# Single-residue changes in a nanobody against a Hint domain-containing protein

The target was a Hint domain-containing protein from a Deltaproteobacteria bacterium.

Target sequence: MTTFARPPFAVARGTRRCMTGCLSGDSLIETVDGPLAIASLVGKSMPVLTRLPQHRIGFRLMTKTACAATGVPVVQVTFDNGQAVVVDRSHVFYAHGMVERPVESLRIDELLDTSFHFPAGYEFGRMDGSTEISAGGLRVQAIADAGTADVFTGIVNETGCYFATAGVLCKA

Starting nanobody (VHH), numbered sequentially like the target: EVQLVESGGGQVETGGSLRLSCQASGSTSSIYLMAWFRQRPGKEREFVATIVVKDGETTYGSSVKGRFTISRDNAKSTVYLQMNSLKPEDTAVYYCYADKDGRESWGQGTQVTVSS

The predicted pose of the binder on its target:
Amino acid sequence: MTTFARPPFAVARGTRRCMTGCLSGDSLIETVDGPLAIASLVGKSMPVLTRLPQHRIGFRLMTKTACAATGVPVVQVTFDNGQAVVVDRSHVFYAHGMVERPVESLRIDELLDTSFHFPAGYEFGRMDGSTEISAGGLRVQAIADAGTADVFTGIVNETGCYFATAGVLCKA
Amino acid sequence: EVQLVESGGGQVETGGSLRLSCQASGSTSSIYLMAWFRQRPGKEREFVATIVVKDGETTYGSSVKGRFTISRDNAKSTVYLQMNSLKPEDTAVYYCYADKDGRESWGQGTQVTVSS
Repeated sequence: MTTFARPPFAVARGTRRCMTGCLSGDSLIETVDGPLAIASLVGKSMPVLTRLPQHRIGFRLMTKTACAATGVPVVQVTFDNGQAVVVDRSHVFYAHGMVERPVESLRIDELLDTSFHFPAGYEFGRMDGSTEISAGGLRVQAIADAGTADVFTGIVNETGCYFATAGVLCKA
Repeated sequence: EVQLVESGGGQVETGGSLRLSCQASGSTSSIYLMAWFRQRPGKEREFVATIVVKDGETTYGSSVKGRFTISRDNAKSTVYLQMNSLKPEDTAVYYCYADKDGRESWGQGTQVTVSS
């Protein structure tokens, strides 16, 4: 028997799960306490690195982090800095000019927005390495199926976005 | 611009306590958060504690949680770091930090030395 069943929490009945795009739980995000897995922030309030007006960066509080869905299809997006993130297909990055770009519409070689003023020598996630954000941009190198994973998101005060440790700005 | 001046550093024996202060001056309205960071010898600067100015929400680094307490006085321009149960690995230069609309401000740092 085949049925037309909508996912219960995807309908407009006032309940939402992972509708704005989510990261796998092991995905690292930049916090005041360095890179932390997004799943480790469930039940916590944590200042995370985010984009502020006038191309500045700073910390804003991330709250209400939750597992938005379990066992959903995810993809690995790899960037030309050698780093990657694992996300569901509805996740949103920002292309040049802060244009929202869902992973489903992302293209190989697409240039992501990197017009941010980092302190000299800022290094994502690594004690001895760096992701160079301000020069050459951050370019999508590959997008590949990565099986299924539990996925997570939260709310970032004032900005609605945060940096993954891979160096990419993610919509919360 | 915000100027930050730390005080309260010094030398203390293992198990002892110190209280650091950071006075913010200048255009201090609209500071979103204030924080303490430290740099231990041979290590990169690391997070110690934050306090969000508007609602007082605090966050601590895992190596100091339970031993250190960040607080802000009623004047809202000064933050403190109460450091208890100090260990030799807490030896570092401690820096005050403020975030106002993405403009970061750092103090010059104050040395804390914990002797065995």

All structures and effects described here were computed predictions, and none was measured in the laboratory.

## Round 1: Y97H

Binder Y97, at the start of CDR3, only grazed target F59. With histidine there, the design was expected to bind about as well as the starting nanobody, which remained the current lead. H97 made no consistent contact with the target, suggesting that the tyrosine's glancing contact contributed little.

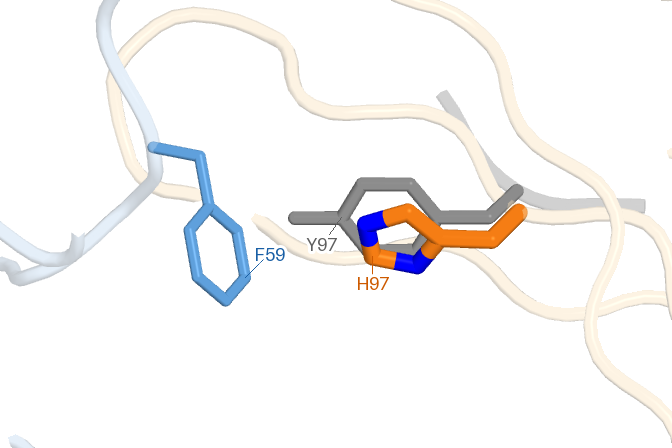
Y97H near target F59, with the old side chain in gray, the new one in orange and target residues in blue. Here and below, any dashes link polar atoms that lie close in one sampled model; some don't hold up in repeat predictions, and the text doesn't count them.

## Round 2: D101R

Binder D101, in CDR3, made marginal contact with target L52, R56 and R60. The arginine variant was expected to be a weaker binder and was set aside. It could not be placed reliably on the target, possibly because the change brought a long, positive side chain toward two target arginines.

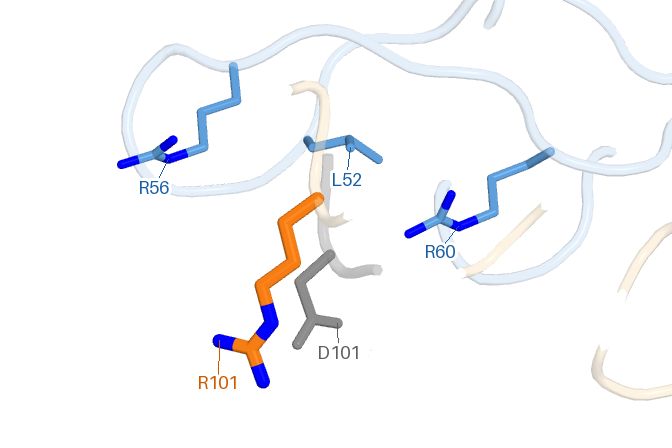
D101R with target L52, R56 and R60.

## Round 3: R103F

In CDR3, binder R103 lay against target R56, putting two positive charges close together. Phenylalanine gave a design expected to be a stronger binder, and it became the current lead. F103 still rested on R56, but without the like charge. Relief of that repulsion was the likely source of the gain.

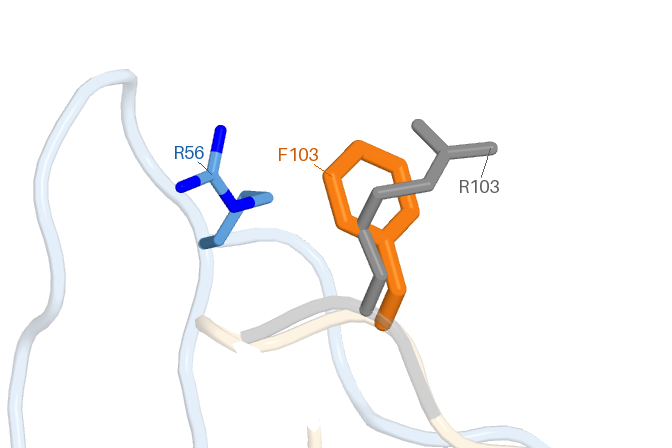
R103F beside target R56.

## Round 4: Y32N

Binder Y32, in CDR1, pressed against target R60 and E158 and formed hydrogen bonds to target N157 and the backbone of target L61. A much weaker binder was expected with asparagine, and the change was discarded. No dependable binding arrangement emerged. Although asparagine can form hydrogen bonds, it was probably too short to reach the same partners or replace the ring's surface.

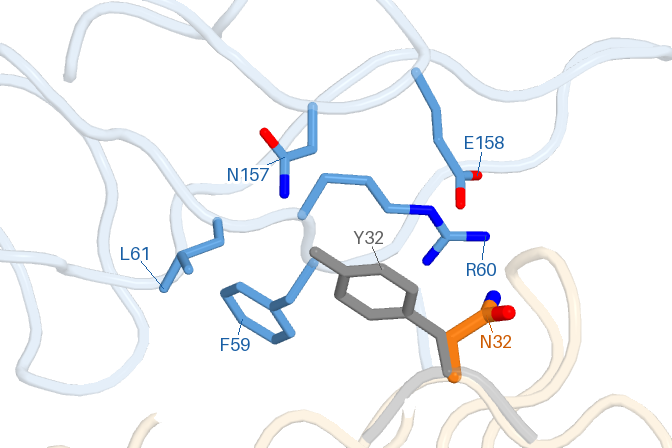
Y32N, laid onto the earlier design's pose, with target F59, R60, L61, N157 and E158.

## Round 5: D99L

Binder D99, in CDR3, formed a hydrogen bond to the backbone of target F59 and a salt bridge with target R60. The leucine variant was expected to be a far weaker binder than the current lead and was dropped. Its position on the target was uncertain. Leucine is close to aspartate in size, but its hydrocarbon side chain offers neither a hydrogen bond nor a charge, which plausibly explained the loss.

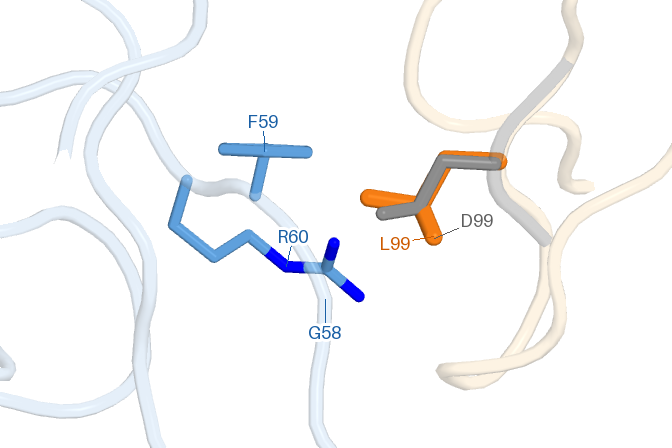
D99L, laid onto the earlier design's pose, with target G58, F59 and R60.

## Round 6: D99T

Threonine was next tried in place of binder D99, the partner of the target's F59 backbone and R60 side chain. This design, too, was expected to be a much weaker binder and was not kept. Again the complex could not be modelled with confidence. A hydroxyl was apparently no substitute, so the site seemed to need the carboxylate's charge or geometry rather than polarity alone.

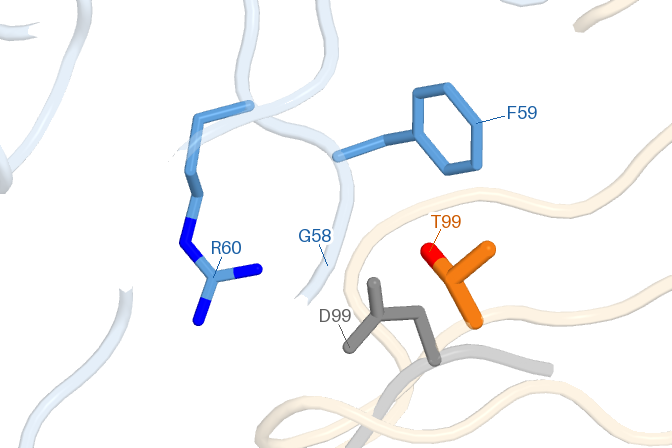
D99T with target G58, F59 and R60.

## Round 7: E104F

Binder E104, in CDR3, rested against target P119. With phenylalanine in its place, the nanobody was expected to be a much stronger binder, and it took over as the current lead, now carrying both R103F and E104F. F104 contacted target G58 as well as P119, while binder Y32 lost its hydrogen bond to target N157. Glycine and proline present an uncharged surface, which a large hydrophobic side chain probably covered better than a carboxylate could.

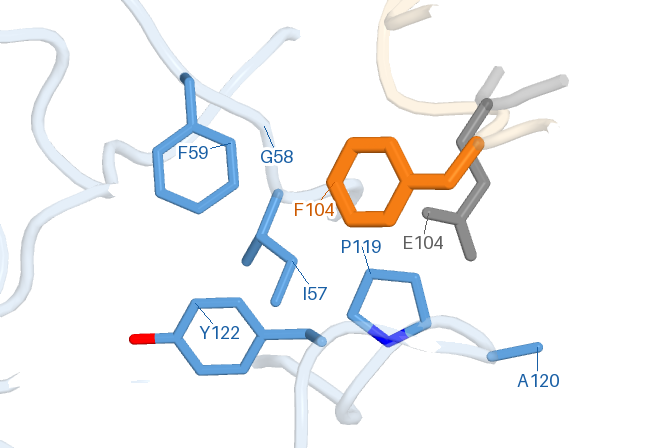
E104F with target I57, G58, F59, P119, A120 and Y122.

## Round 8: F104V

Binder F104, which covered target G58 and P119, was changed to valine. The result was expected to be a weaker binder, so the phenylalanine stayed. V104 reached P119 but not G58. Elsewhere, binder Y32 regained its hydrogen bond to target N157, and binder D101 lost a salt bridge that it made with target R60 in the current lead. Valine was probably too small to fill the site, despite being hydrophobic.

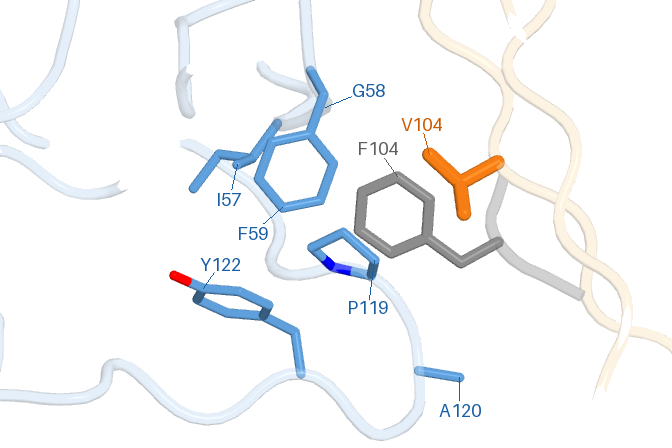
F104V with target I57, G58, F59, P119, A120 and Y122.

## Round 9: V52G

In CDR2, binder V52 sat against target L61. Removing its side chain produced a design expected to be a far weaker binder, which was not pursued. G52 had no lasting contact with the target, and binder framework residue F37 lost its contact with target F124. The change likely left L61 less well covered, and glycine's flexibility may also have loosened the loop.

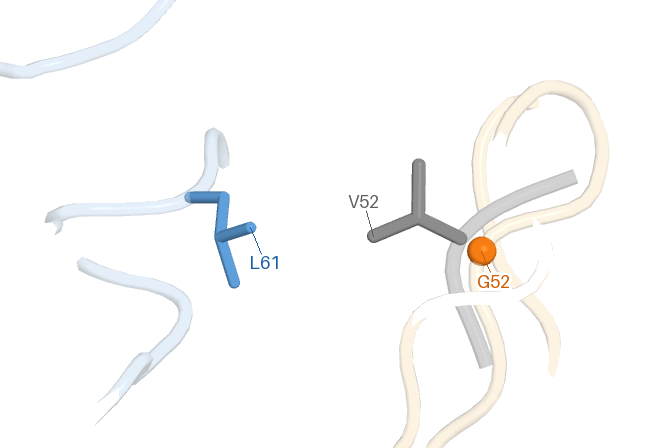
V52G beside target L61.

## Round 10: D101G

In the current lead, binder D101 formed a salt bridge with target R60. The glycine variant was expected to be a comparable binder, and the lead was unchanged. G101 only brushed target L52, R56 and R60, while the hydrogen bond between binder Y32 and target N157 returned. The salt bridge therefore seemed dispensable, although the recovered bond may have offset its loss.

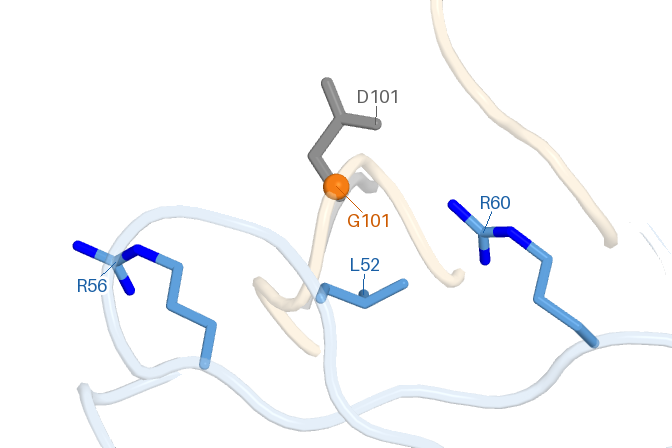
D101G with target L52, R56 and R60.

## Round 11: D101N

Binder D101, paired with target R60, was then changed to asparagine, which has a similar shape but no charge. Predicted binding was essentially unchanged, and aspartate was retained. N101 formed a hydrogen bond to R60 in place of the salt bridge. Together, the variants at this position suggested that a negative charge was optional, whereas a bulky positive residue was unwelcome.

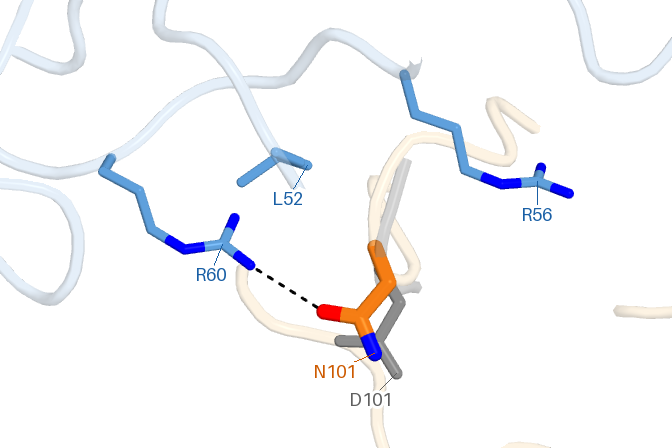
D101N with target L52, R56 and R60.

## Round 12: E57L

Binder E57, in CDR2, lay along target S45 and L61 and formed a hydrogen bond to S45. Leucine was expected to make the nanobody a weaker binder and was not adopted. L57 kept the contact with L61 but lost both interactions with S45, and binder T59 no longer touched target P47. Glutamate probably suited this spot because it offered a carbon stem to the target's leucine and a polar tip to its serine.

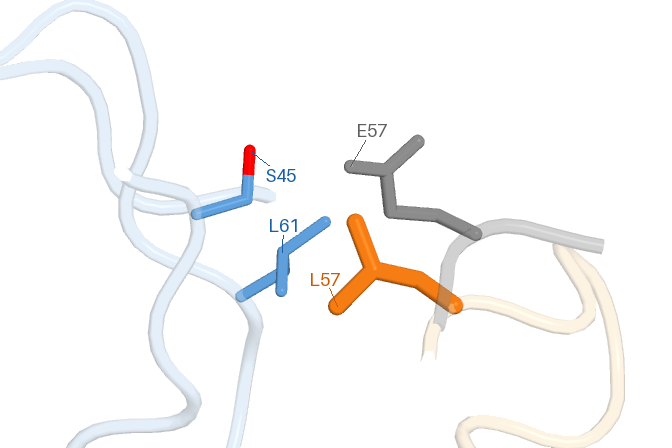
E57L with target S45 and L61.

## Round 13: T50I

Binder T50, in CDR2, was nestled against target V32 and P47. The isoleucine variant was expected to be a much weaker binder, and the current lead stood. I50 touched the same two residues, while binder T59 shifted its contact from target P47 to S45. These contacts alone did not explain so large a loss, though the bulkier side chain may have crowded a close fit.

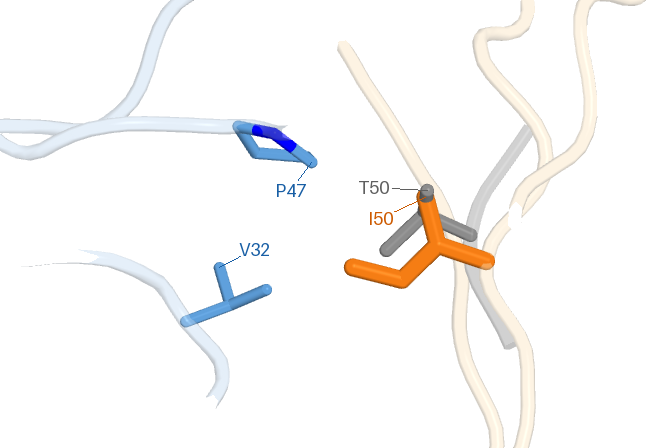
T50I with target V32 and P47.

## Round 14: L33T

In CDR1, binder L33 leaned on target P47. Changing it to threonine gave what was expected to be a far weaker binder, so leucine was kept. The variant had no well-defined placement on the target. A shorter, more polar side chain probably could not supply the hydrophobic contact with the proline ring.

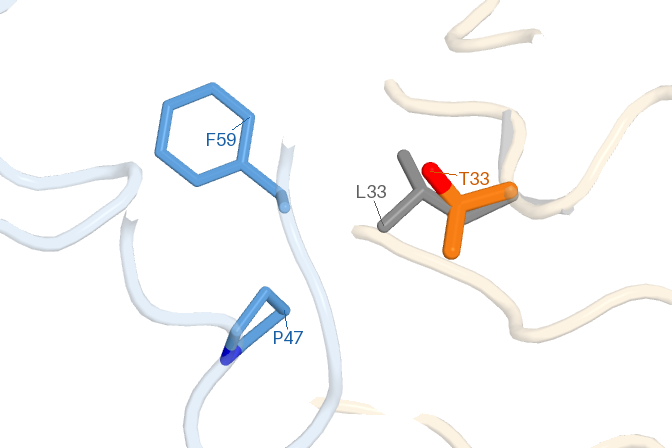
L33T, laid onto the earlier design's pose, with target P47 and F59.

## Round 15: F104L

Leucine was substituted for binder F104, which lay over target G58 and P119. The design was expected to be neither a stronger nor a weaker binder to any clear degree, and F104 remained in the lead. L104 kept the P119 contact and touched target Y122 instead of G58. Given the result with valine, the site appeared to favor a hydrophobic side chain with enough reach, aromatic or not.

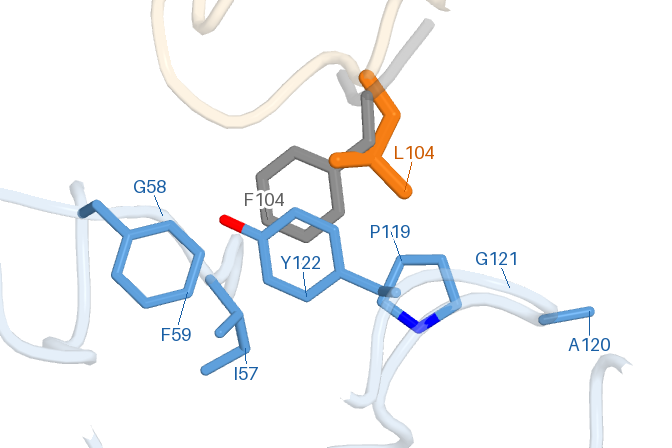
F104L with target I57, G58, F59, P119, A120, G121 and Y122.

## Round 16: T50K

Binder T50, in contact with target V32 and P47, was changed to lysine. A far weaker binder was expected, and the change was abandoned. The prediction did not settle on a credible complex. Lysine would bring both length and charge to a nonpolar patch, and the isoleucine and lysine results together pointed to little spare room here.

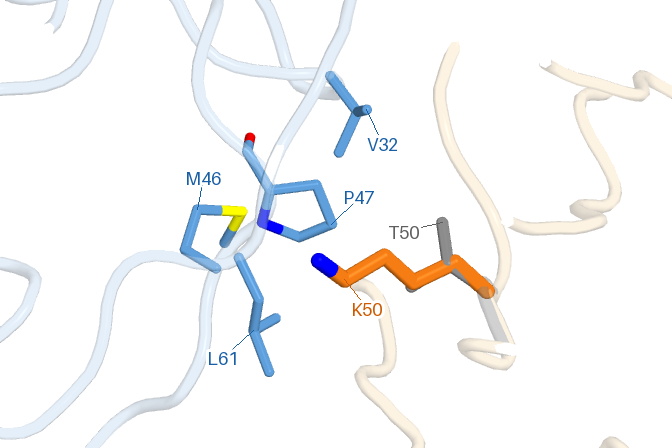
T50K, laid onto the earlier design's pose, with target V32, M46, P47 and L61.

## Round 17: Y32F

In the current lead, binder Y32 contacted target R60 and E158 and formed a hydrogen bond to the backbone of target L61. Phenylalanine, which lacks only the hydroxyl, was expected to give a much weaker binder and was not carried forward. F32 lay against target F59, R60 and L61, but the hydrogen bond and the E158 contact were gone, as was the contact of binder T59 with target P47. Since neither asparagine nor phenylalanine could stand in, the position seemed to need a hydroxyl held out at the end of a ring.

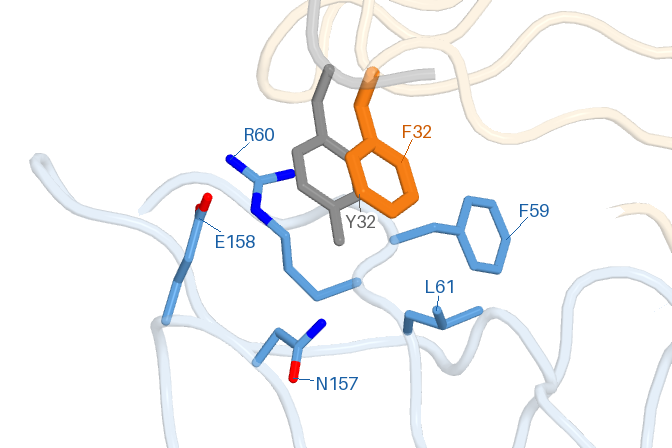
Y32F with target F59, R60, L61, N157 and E158.

## Round 18: F103V

Binder F103, resting on target R56, was changed to valine. This variant was expected to be about as strong a binder as the current lead, which was retained. V103 hardly reached R56, supporting the idea that the earlier gain here came from removing the arginine rather than from adding a ring.

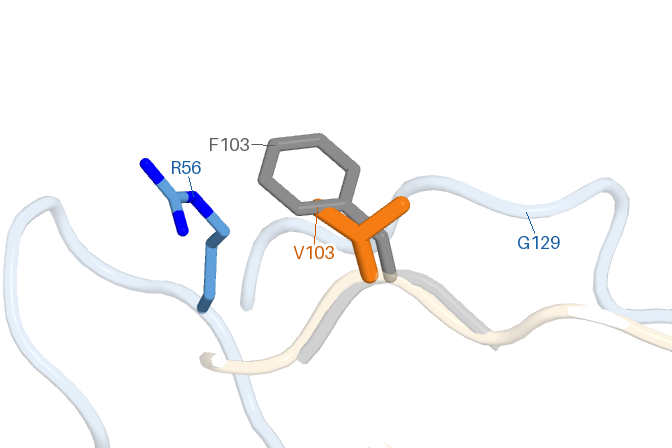
F103V with target R56 and G129.

## The final design and what the target favors

The best design carried R103F and E104F and was expected to be a much stronger binder than the starting nanobody. Its interface was predicted with moderate confidence.

Final sequence: EVQLVESGGGQVETGGSLRLSCQASGSTSSIYLMAWFRQRPGKEREFVATIVVKDGETTYGSSVKGRFTISRDNAKSTVYLQMNSLKPEDTAVYYCYADKDGFFSWGQGTQVTVSS

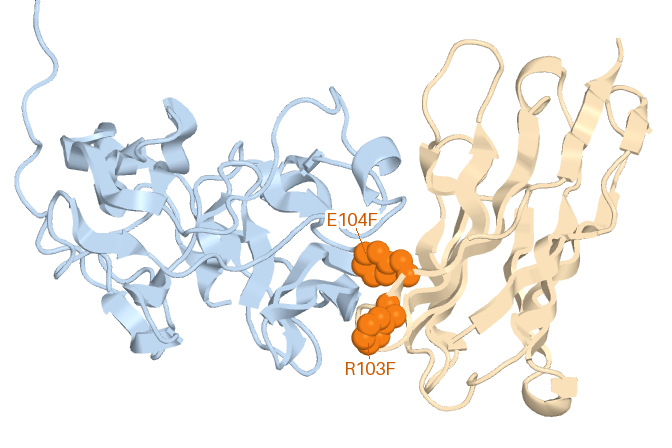
The whole final complex, with the target in pale blue, the binder in pale orange and the side chains that differ from the start as orange spheres.

The predictions favored polar anchors on the target strand that includes F59, R60 and L61: tyrosine at binder position 32, bonded to the L61 backbone, and aspartate at 99, bonded to the F59 backbone. Around these, they favored leucine at 33 against target P47, a compact threonine at 50 against target V32 and P47, valine at 52 against target L61, and glutamate at 57 reaching target S45. Binder F37, F47, T59 and W106 also contacted the target but were never varied.

In CDR3, the predictions favored a sizeable hydrophobic residue at 104, either phenylalanine or leucine, over target P119, and an uncharged one at 103 beside target R56. Position 101 accepted aspartate, asparagine or glycine, and 97 accepted tyrosine or histidine. The changes to avoid, as modelled, were adding positive charge near target R56 and R60, enlarging binder position 50, shrinking 33, 52 or 104 too far, and removing the hydrogen-bonding groups at 32, 57 and 99.